Our target is a DUF3828 domain-containing protein from the Telluria group: MKRAIPTIVLLSALAANAATQIDSAGELSKPNACTASNKAALRAQLSKSPAADEVWRLTELLLCGARTPANSAYLRSHMPAKITVSNSDTGSEDQTSTVKVDAQLIDTLLGAGEARDAELRDEGNDIVLQYWPNEACVNGRTLRYTKGKWRIVAISDACD

Our starting design is a minibinder of 64 residues in three helices: SREEFKEEMEALFEIVKDMTEEDAERYLDRVEEIMKANGASKMVLAMYQFEKKSMLRYLREKAQ

A model of the two together, with the target as the first chain:
Amino acid sequence: MKRAIPTIVLLSALAANAATQIDSAGELSKPNACTASNKAALRAQLSKSPAADEVWRLTELLLCGARTPANSAYLRSHMPAKITVSNSDTGSEDQTSTVKVDAQLIDTLLGAGEARDAELRDEGNDIVLQYWPNEACVNGRTLRYTKGKWRIVAISDACD
Amino acid sequence: SREEFKEEMEALFEIVKDMTEEDAERYLDRVEEIMKANGASKMVLAMYQFEKKSMLRYLREKAQ
């Protein structure tokens, strides 16, 4: 057994620090994710992705898109009929559910420019967008590239 | 702060980066349980889940 957890003290310190540093204070000083410079930085991270303009348009709509018929139609055309909604514990518990994509869901997915901050993670055929719509919530959106097209395939919201 | 969370995640990655994916998952799951026991909020746990998935993906791809 050469990979036993070395000390409980180290684990406790990391977990306690993470919980303490992120709780209730919020990210009030963080820049708006939808400024021109922040969008350019996010777009640059996607520039080597297949169909880079398509995945950027989806990302921009999820963060910054106003609730217009054109924006709604674009999101819907890049979604399956049903998508996976993940609970906050999904990585370790396999707790997911499937919801029907309808106009109300699309409205909740259009970010409307209020995101405080955002990060992109390249996970192979997936890009994961994590963003903070306000100081109390973090949202995850999974974009998957299959058969030449990007699709929104999973969402998660975690609010305190 | 989010900066401090990222620093802690970088330190955690240094611990797990040379483990197998299986060993890292067990370690990272135990960290998650400790975070829950210490009252980590839903938002903090969700942020941790994204980091855990990213670290495990790295290890999976490195082993290929």

The site has two parts. An alanine-rich helix near the target's N-terminus meets the binder's first two helices. A set of target strands meets mainly the third, offering hydrophobic side chains such as Trp132 and Val138 among polar and charged ones such as Arg121, Glu123 and Gln130.

Every structure and every effect here comes from a computed prediction of the interface, not from measurement. Each mutant is made from, and compared with, the best design so far, which we call the incumbent.

We begin with E4H and D23K. In helix 1, binder Glu4 hydrogen-bonds to target Gln21, and in helix 2, binder Asp23 rests against target Arg3. The mutant ranks about the same, so the starting design stays. His4 still touches Gln21 without the hydrogen bond, and Lys23 has no lasting partner, which suggests that neither original contact matters much.

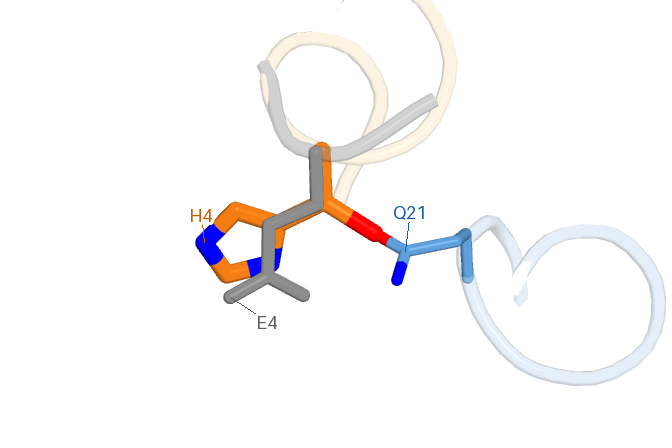
E4H beside target Gln21, with the old side chain in gray, the new one in orange and the target's residues in blue. The close-ups each come from a single predicted structure, whose polar contacts are dashed; the text follows the consensus of the predictions, so the two can differ.

Next come A46Q and F50Q, both in helix 3. Ala46 only grazes the target, while Phe50 lies against target Val128, Gln130 and Gly140. This mutant ranks far better and becomes the incumbent. Gln46 reaches target Ser88 and Ala158, and hydrogen-bonds to the backbones of Val138 and Ser156 and to the Ser156 side chain. Gln50 touches target Arg121 and Val128 and hydrogen-bonds to Glu123. The amides probably satisfy polar groups that alanine and phenylalanine cannot, though we can't divide the credit.

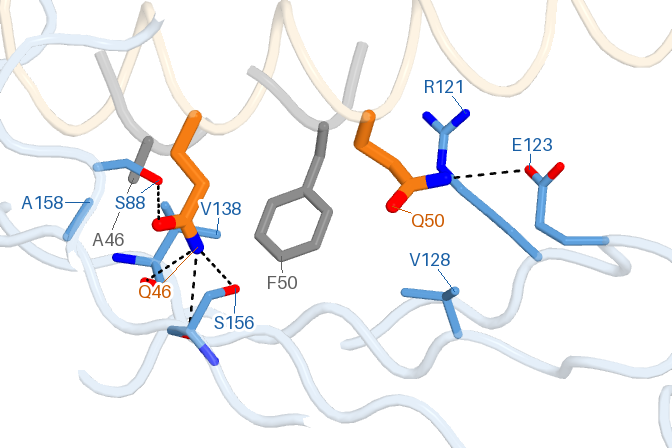
A46Q and F50Q among target Ser88, Arg121, Glu123, Val128, Val138, Ser156 and Ala158.

V44L and M47W enlarge two hydrophobic side chains in the same helix. Val44 touches target Ala18, and Met47 sits against target Trp132 and Val138. The pair ranks far worse. Both new residues reach target Ile22, but Trp47 loses Val138. A rigid ring may fit here less well than flexible methionine, or the larger leucine may crowd the interface.

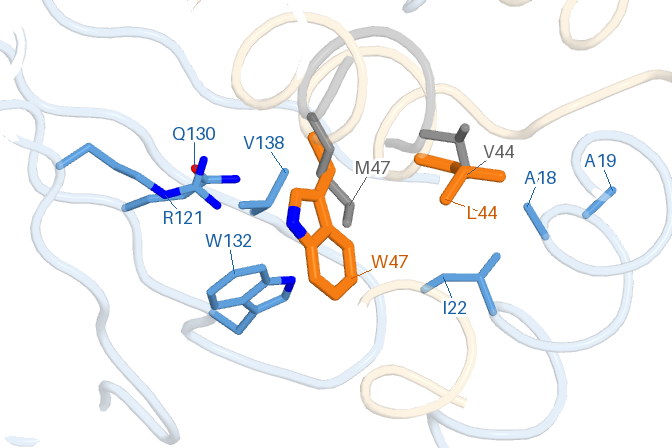
M47W and V44L with target residues including Ala18, Ile22, Trp132 and Val138.

Now take E8D and M47G. Glu8, in helix 1, has no lasting contact in the incumbent, and Met47 again lies on target Trp132 and Val138. The mutant ranks far worse. It cannot be placed reliably on the target, so we have no new contacts to read. Glycine removes the packing side chain and tends to destabilize helices, a plausible cause, although aspartate also suits helices poorly.

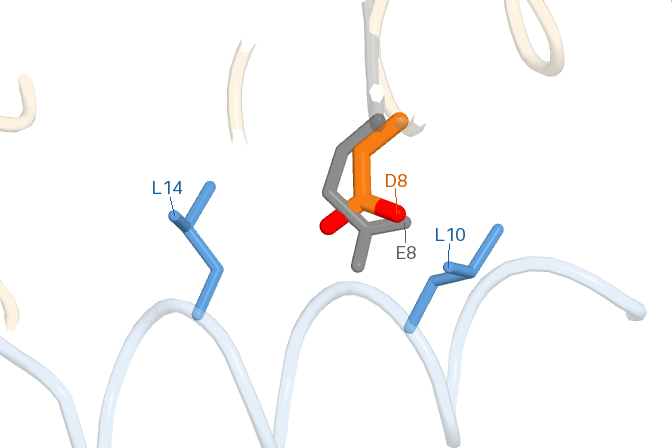
E8D near target Leu10 and Leu14, with the mutant laid onto the incumbent's pose.

S1K and E51Q both make the binder more positive. Ser1, at its N-terminus, currently holds no steady contact, while Glu51 in helix 3 forms a salt bridge with target Arg121. This ranks far worse, and its position on the target is uncertain. Neutral glutamine cannot keep the salt bridge, which may explain the drop, but we can't exclude the lysine.

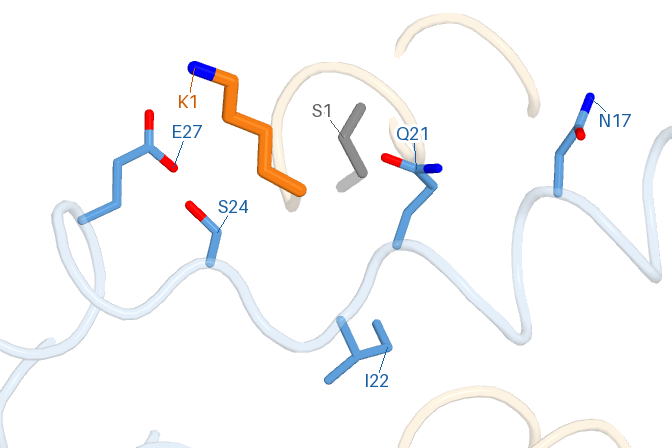
S1K with target Asn17, Gln21, Ile22, Ser24 and Glu27.

N38M and G39L sit where helix 2 runs into a loop. Asn38 just brushes target Ser12 and Ala15, and Gly39 has no regular partner. The ranking is essentially unchanged, and the incumbent stays. Met38 meets target Ala16, Leu39 finds nothing, and binder Lys42 gains a salt bridge to target Asp89. Added contacts, then, need not lift a design.

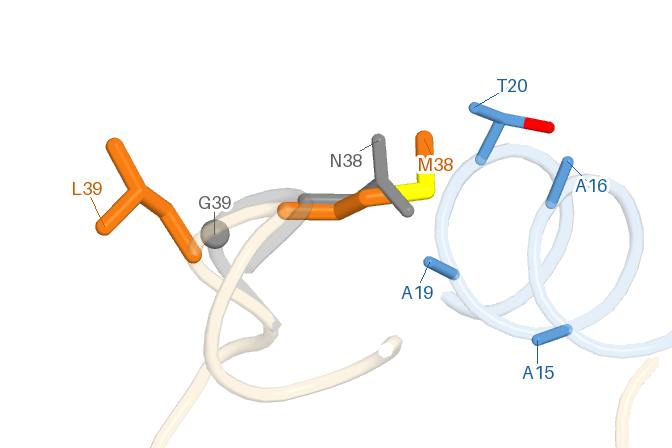
N38M and G39L by target Ala15, Ala16, Ala19 and Thr20, with the old binder laid onto the new pose.

Consider A11K with R57Y. Ala11 in helix 1 makes no stable contact, and Arg57, late in helix 3, leans on target Glu123. The mutant ranks better, and both swaps carry forward. The pose shifts, with Tyr57 lying against target Glu123 and Gly124 and hydrogen-bonding to the Gly124 backbone. Binder Lys53 also gains a salt bridge to Glu123. Since Lys11 has no steady partner, tyrosine is the likelier contributor, though it isn't tested alone.

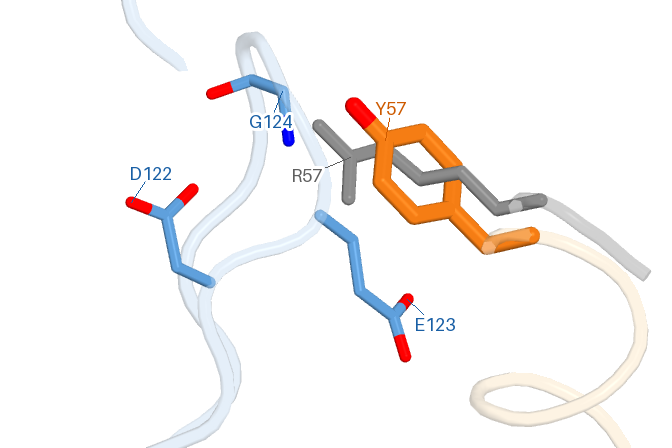
R57Y beside target Asp122, Glu123 and Gly124.

S41G and M43K take us to the start of helix 3. Ser41, in the preceding loop, hydrogen-bonds to target Asp160. Met43 touches target Ile22, Ala136, Cys137 and Val138, and its backbone bonds to Asp160. The result ranks better, giving us a new incumbent. In a shifted pose, Gly41 hardly touches the target, while Lys43 keeps Cys137, Val138 and Asp160 and adds hydrogen bonds to the backbones of target Ser24 and Glu135. Lysine may suit this spot because its stem packs like methionine while its tip reaches carbonyls. Glycine could also help the loop turn.

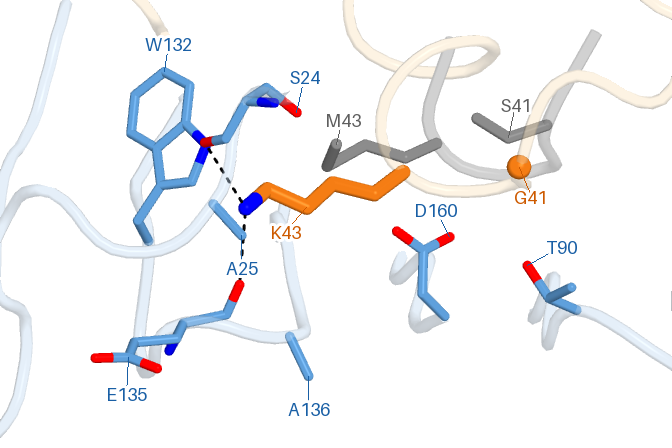
M43K and S41G with target residues including Ser24, Thr90, Glu135 and Asp160.

Q46F and Q50V make two helix 3 positions hydrophobic. Gln46 hydrogen-bonds to target Val138 and Ser156, and Gln50 to target Glu123. This mutant ranks far worse. The binder moves, with Phe46 against target Trp132, Val138 and the C-terminal residues, and Val50 against target Gln130, Val138 and Asn139. The glutamines' hydrogen bonds are gone, as is the backbone bond from binder Lys42 to target Asp160. Nonpolar packing apparently can't replace them.

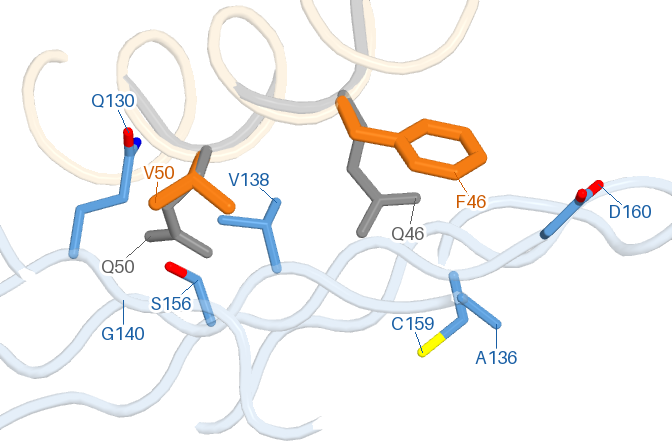
Q46F and Q50V near target Gln130, Val138, Ser156 and Asp160, with the old binder laid onto the new pose.

What about A40Y and Q50S? Loop residue Ala40 touches target Thr20, while Gln50 lies across target Arg121, Val128 and Gln130 and bonds to Glu123. The combination ranks worse. The pose shifts, and Tyr40 bonds to the backbones of target Leu11 and Leu14. Ser50 bonds to Arg121 and Glu123 but loses the packing, and binder Gln46 loses its bond to target Val138. Serine may be too short, or tyrosine may pull the binder out of place.

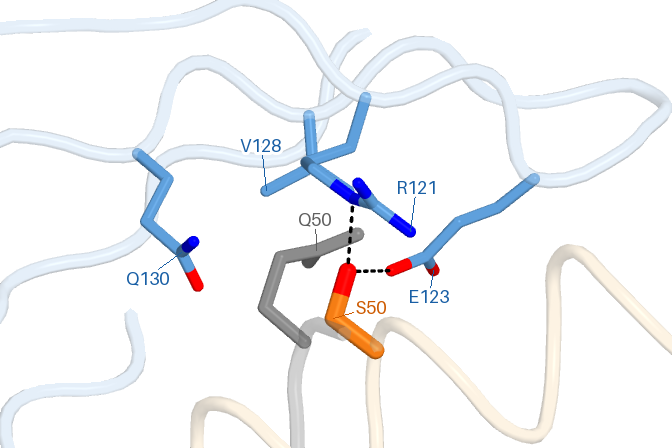
Q50S among target Arg121, Glu123, Val128 and Gln130.

Q50E and Y57V change two neighbours of target Glu123. Gln50 hydrogen-bonds to it, and Tyr57 covers it while bonding to target Gly124. The mutant ranks far worse, with no dependable pose to inspect. From chemistry alone, we might suspect repulsion between the new glutamate and Glu123, along with valine's lack of reach and of a hydroxyl.

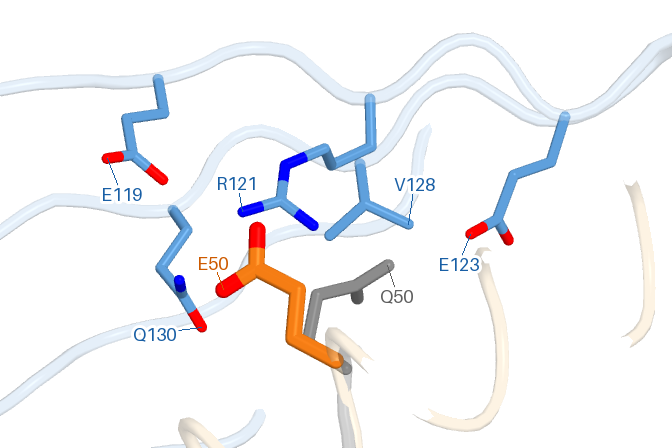
Q50E near target Glu119, Arg121, Glu123, Val128 and Gln130, with the mutant laid onto the incumbent's pose.

K43A and Q46A put two alanines into helix 3. Lys43 bonds to the target backbone at Ser24 and Glu135, and Gln46 does so at Val138 and Ser156. Together they rank far worse. The binder shifts, Ala43 retains only its backbone bond to target Asp160, and Ala46 makes just glancing contact. Since alanine favors helices, lost interactions are a likelier cause than a damaged fold.

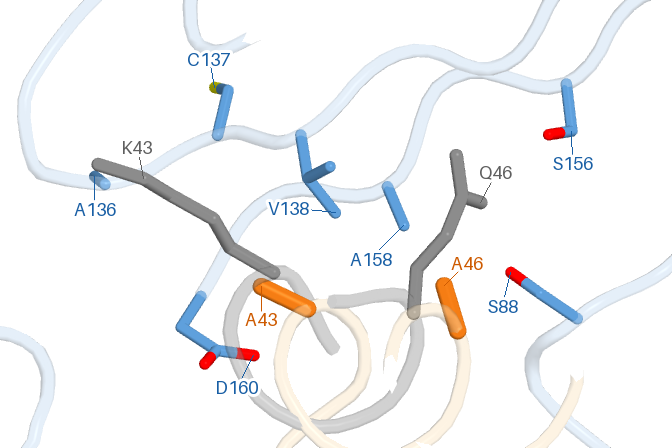
K43A and Q46A with target residues including Cys137, Val138, Ser156 and Asp160.

Then we have G41Y and K43V. Gly41 skims target Thr90 and Asp160, while Lys43 extends to target Ser24 and Glu135. This one ranks worse. Tyr41 rests on target Ala19 and Asp160, and Val43 on target Ile22, Cys137 and Val138. Like methionine and alanine, valine cannot make lysine's side-chain hydrogen bonds, which may be the cost, although the bulkier loop could contribute.

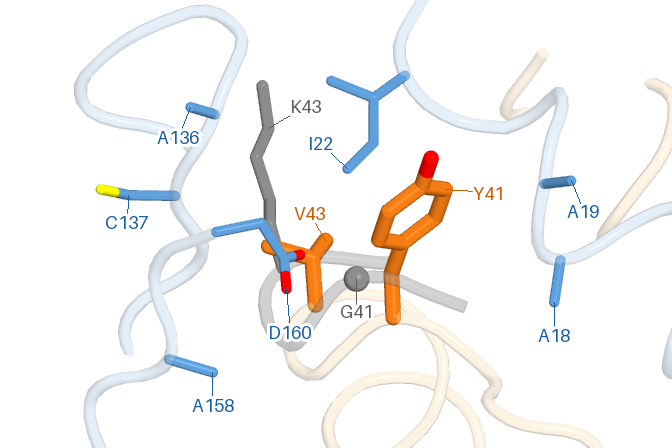
K43V and G41Y with target residues including Ala19, Ile22, Cys137 and Asp160.

E8L and Y57Q lie in different helices. Glu8 by now touches target Ala18 and Ile22, and Tyr57 holds target Glu123 and Gly124. The mutant ranks far worse. Leu8 meets target Leu14 instead, Gln57 keeps no lasting contact, and binder Ser54 loses a hydrogen bond to target Arg121. That end of helix 3 seems to loosen without its ring, though the leucine may share the blame.

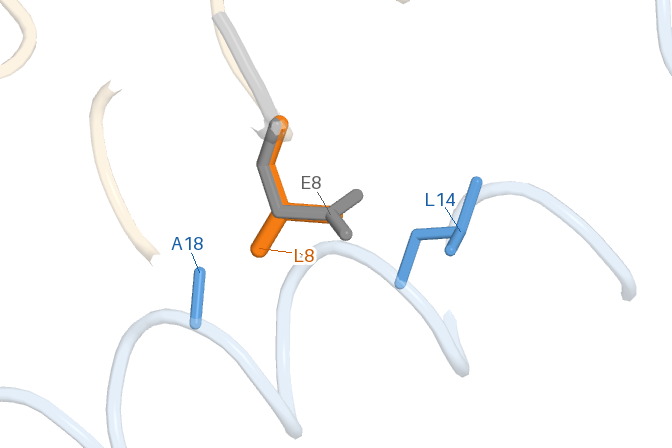
E8L by target Leu14 and Ala18, with the old binder laid onto the new pose.

R2I and E51D both involve salt bridges. Arg2 in helix 1 pairs with target Asp117 and Glu119 and touches Trp132, while binder Glu51 pairs with target Arg121. The mutant ranks about level with the incumbent, which stays. In a shifted pose, Ile2 keeps only Trp132, and Asp51 preserves the bridge to Arg121. The Arg2 bridges look dispensable, and a shorter acid seems sufficient at position 51.

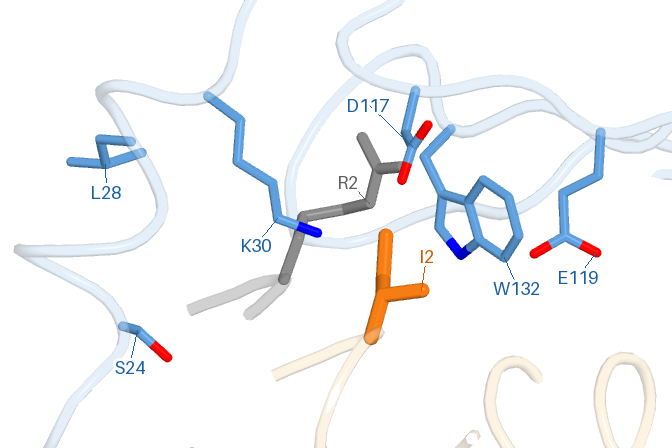
R2I with target residues including Asp117, Glu119 and Trp132.

Now consider S1R and M35L. In this incumbent, Ser1 shares a backbone-to-backbone hydrogen bond with target Asp23, and binder Met35 in helix 2 lies on target Ala16 and Ala19. The pair ranks far worse. The binder moves, Arg1 only brushes target Gln21 and Glu27, Leu35 meets target Ala15, and binder Phe5 loses target Ile22. Branched leucine may alter how the helices meet, or a long positive side chain may be unwelcome at position 1.

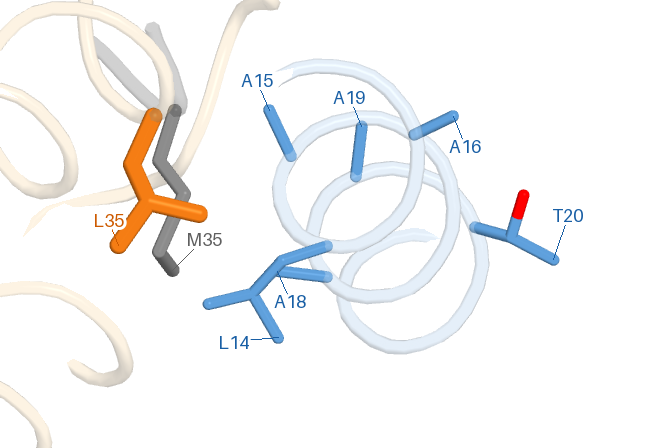
M35L along target Leu14, Ala15, Ala16, Ala18, Ala19 and Thr20.

Q46E and Y57R put charges into helix 3. Gln46 bonds to the backbones of target Val138 and Ser156, and Tyr57 to that of target Gly124. The mutant ranks far worse. Glu46 still bonds to the Ser156 side chain and Arg57 touches target Glu123, but those backbone bonds vanish, as does the bond from binder Gln50 to Glu123. A carboxylate cannot donate hydrogen bonds to carbonyls as an amide can, which probably adds to the cost of losing tyrosine.

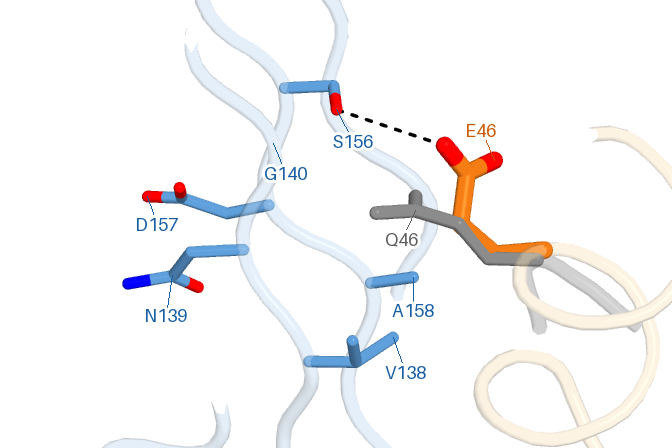
Q46E among target Val138, Asn139, Gly140, Ser156, Asp157 and Ala158.

The best design overall therefore carries A11K, S41G, M43K, A46Q, F50Q and R57Y. It ranks far better than the start, and its interface is predicted with confidence.

Here is its sequence: SREEFKEEMEKLFEIVKDMTEEDAERYLDRVEEIMKANGAGKKVLQMYQQEKKSMLYYLREKAQ

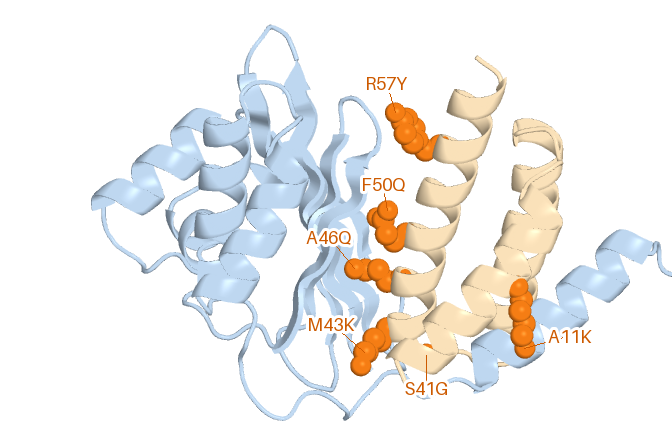
The whole final complex, with the target in pale blue, the binder in pale orange and the side chains that differ from the start as orange spheres.

So what does this target want? The predictions favor a third helix whose long side chains both pack and hydrogen-bond, especially to the target's backbone. On the binder, that means lysine at 43 for target Ser24 and Glu135, glutamine at 46 for target Val138 and Ser156, glutamine at 50 for target Glu123, and tyrosine at 57 for target Gly124. They also favor keeping binder Met47 against target Trp132 and Val138, and an acid at 51 opposite target Arg121. Because the swaps come in pairs, each of these assignments is an inference.

Binder positions 2, 4, 23, 38 and 39 tolerate the swaps tried. Mutants with a positive residue at 1, tyrosine at 40 or 41, or leucine at 35 or 44 rank lower, as do those that replace Glu8, though their partner swaps may be responsible. Above all, the predictions argue against hydrophobic or acidic residues at 46 and 50, short side chains at 43, tryptophan or glycine at 47, and giving up the tyrosine at 57.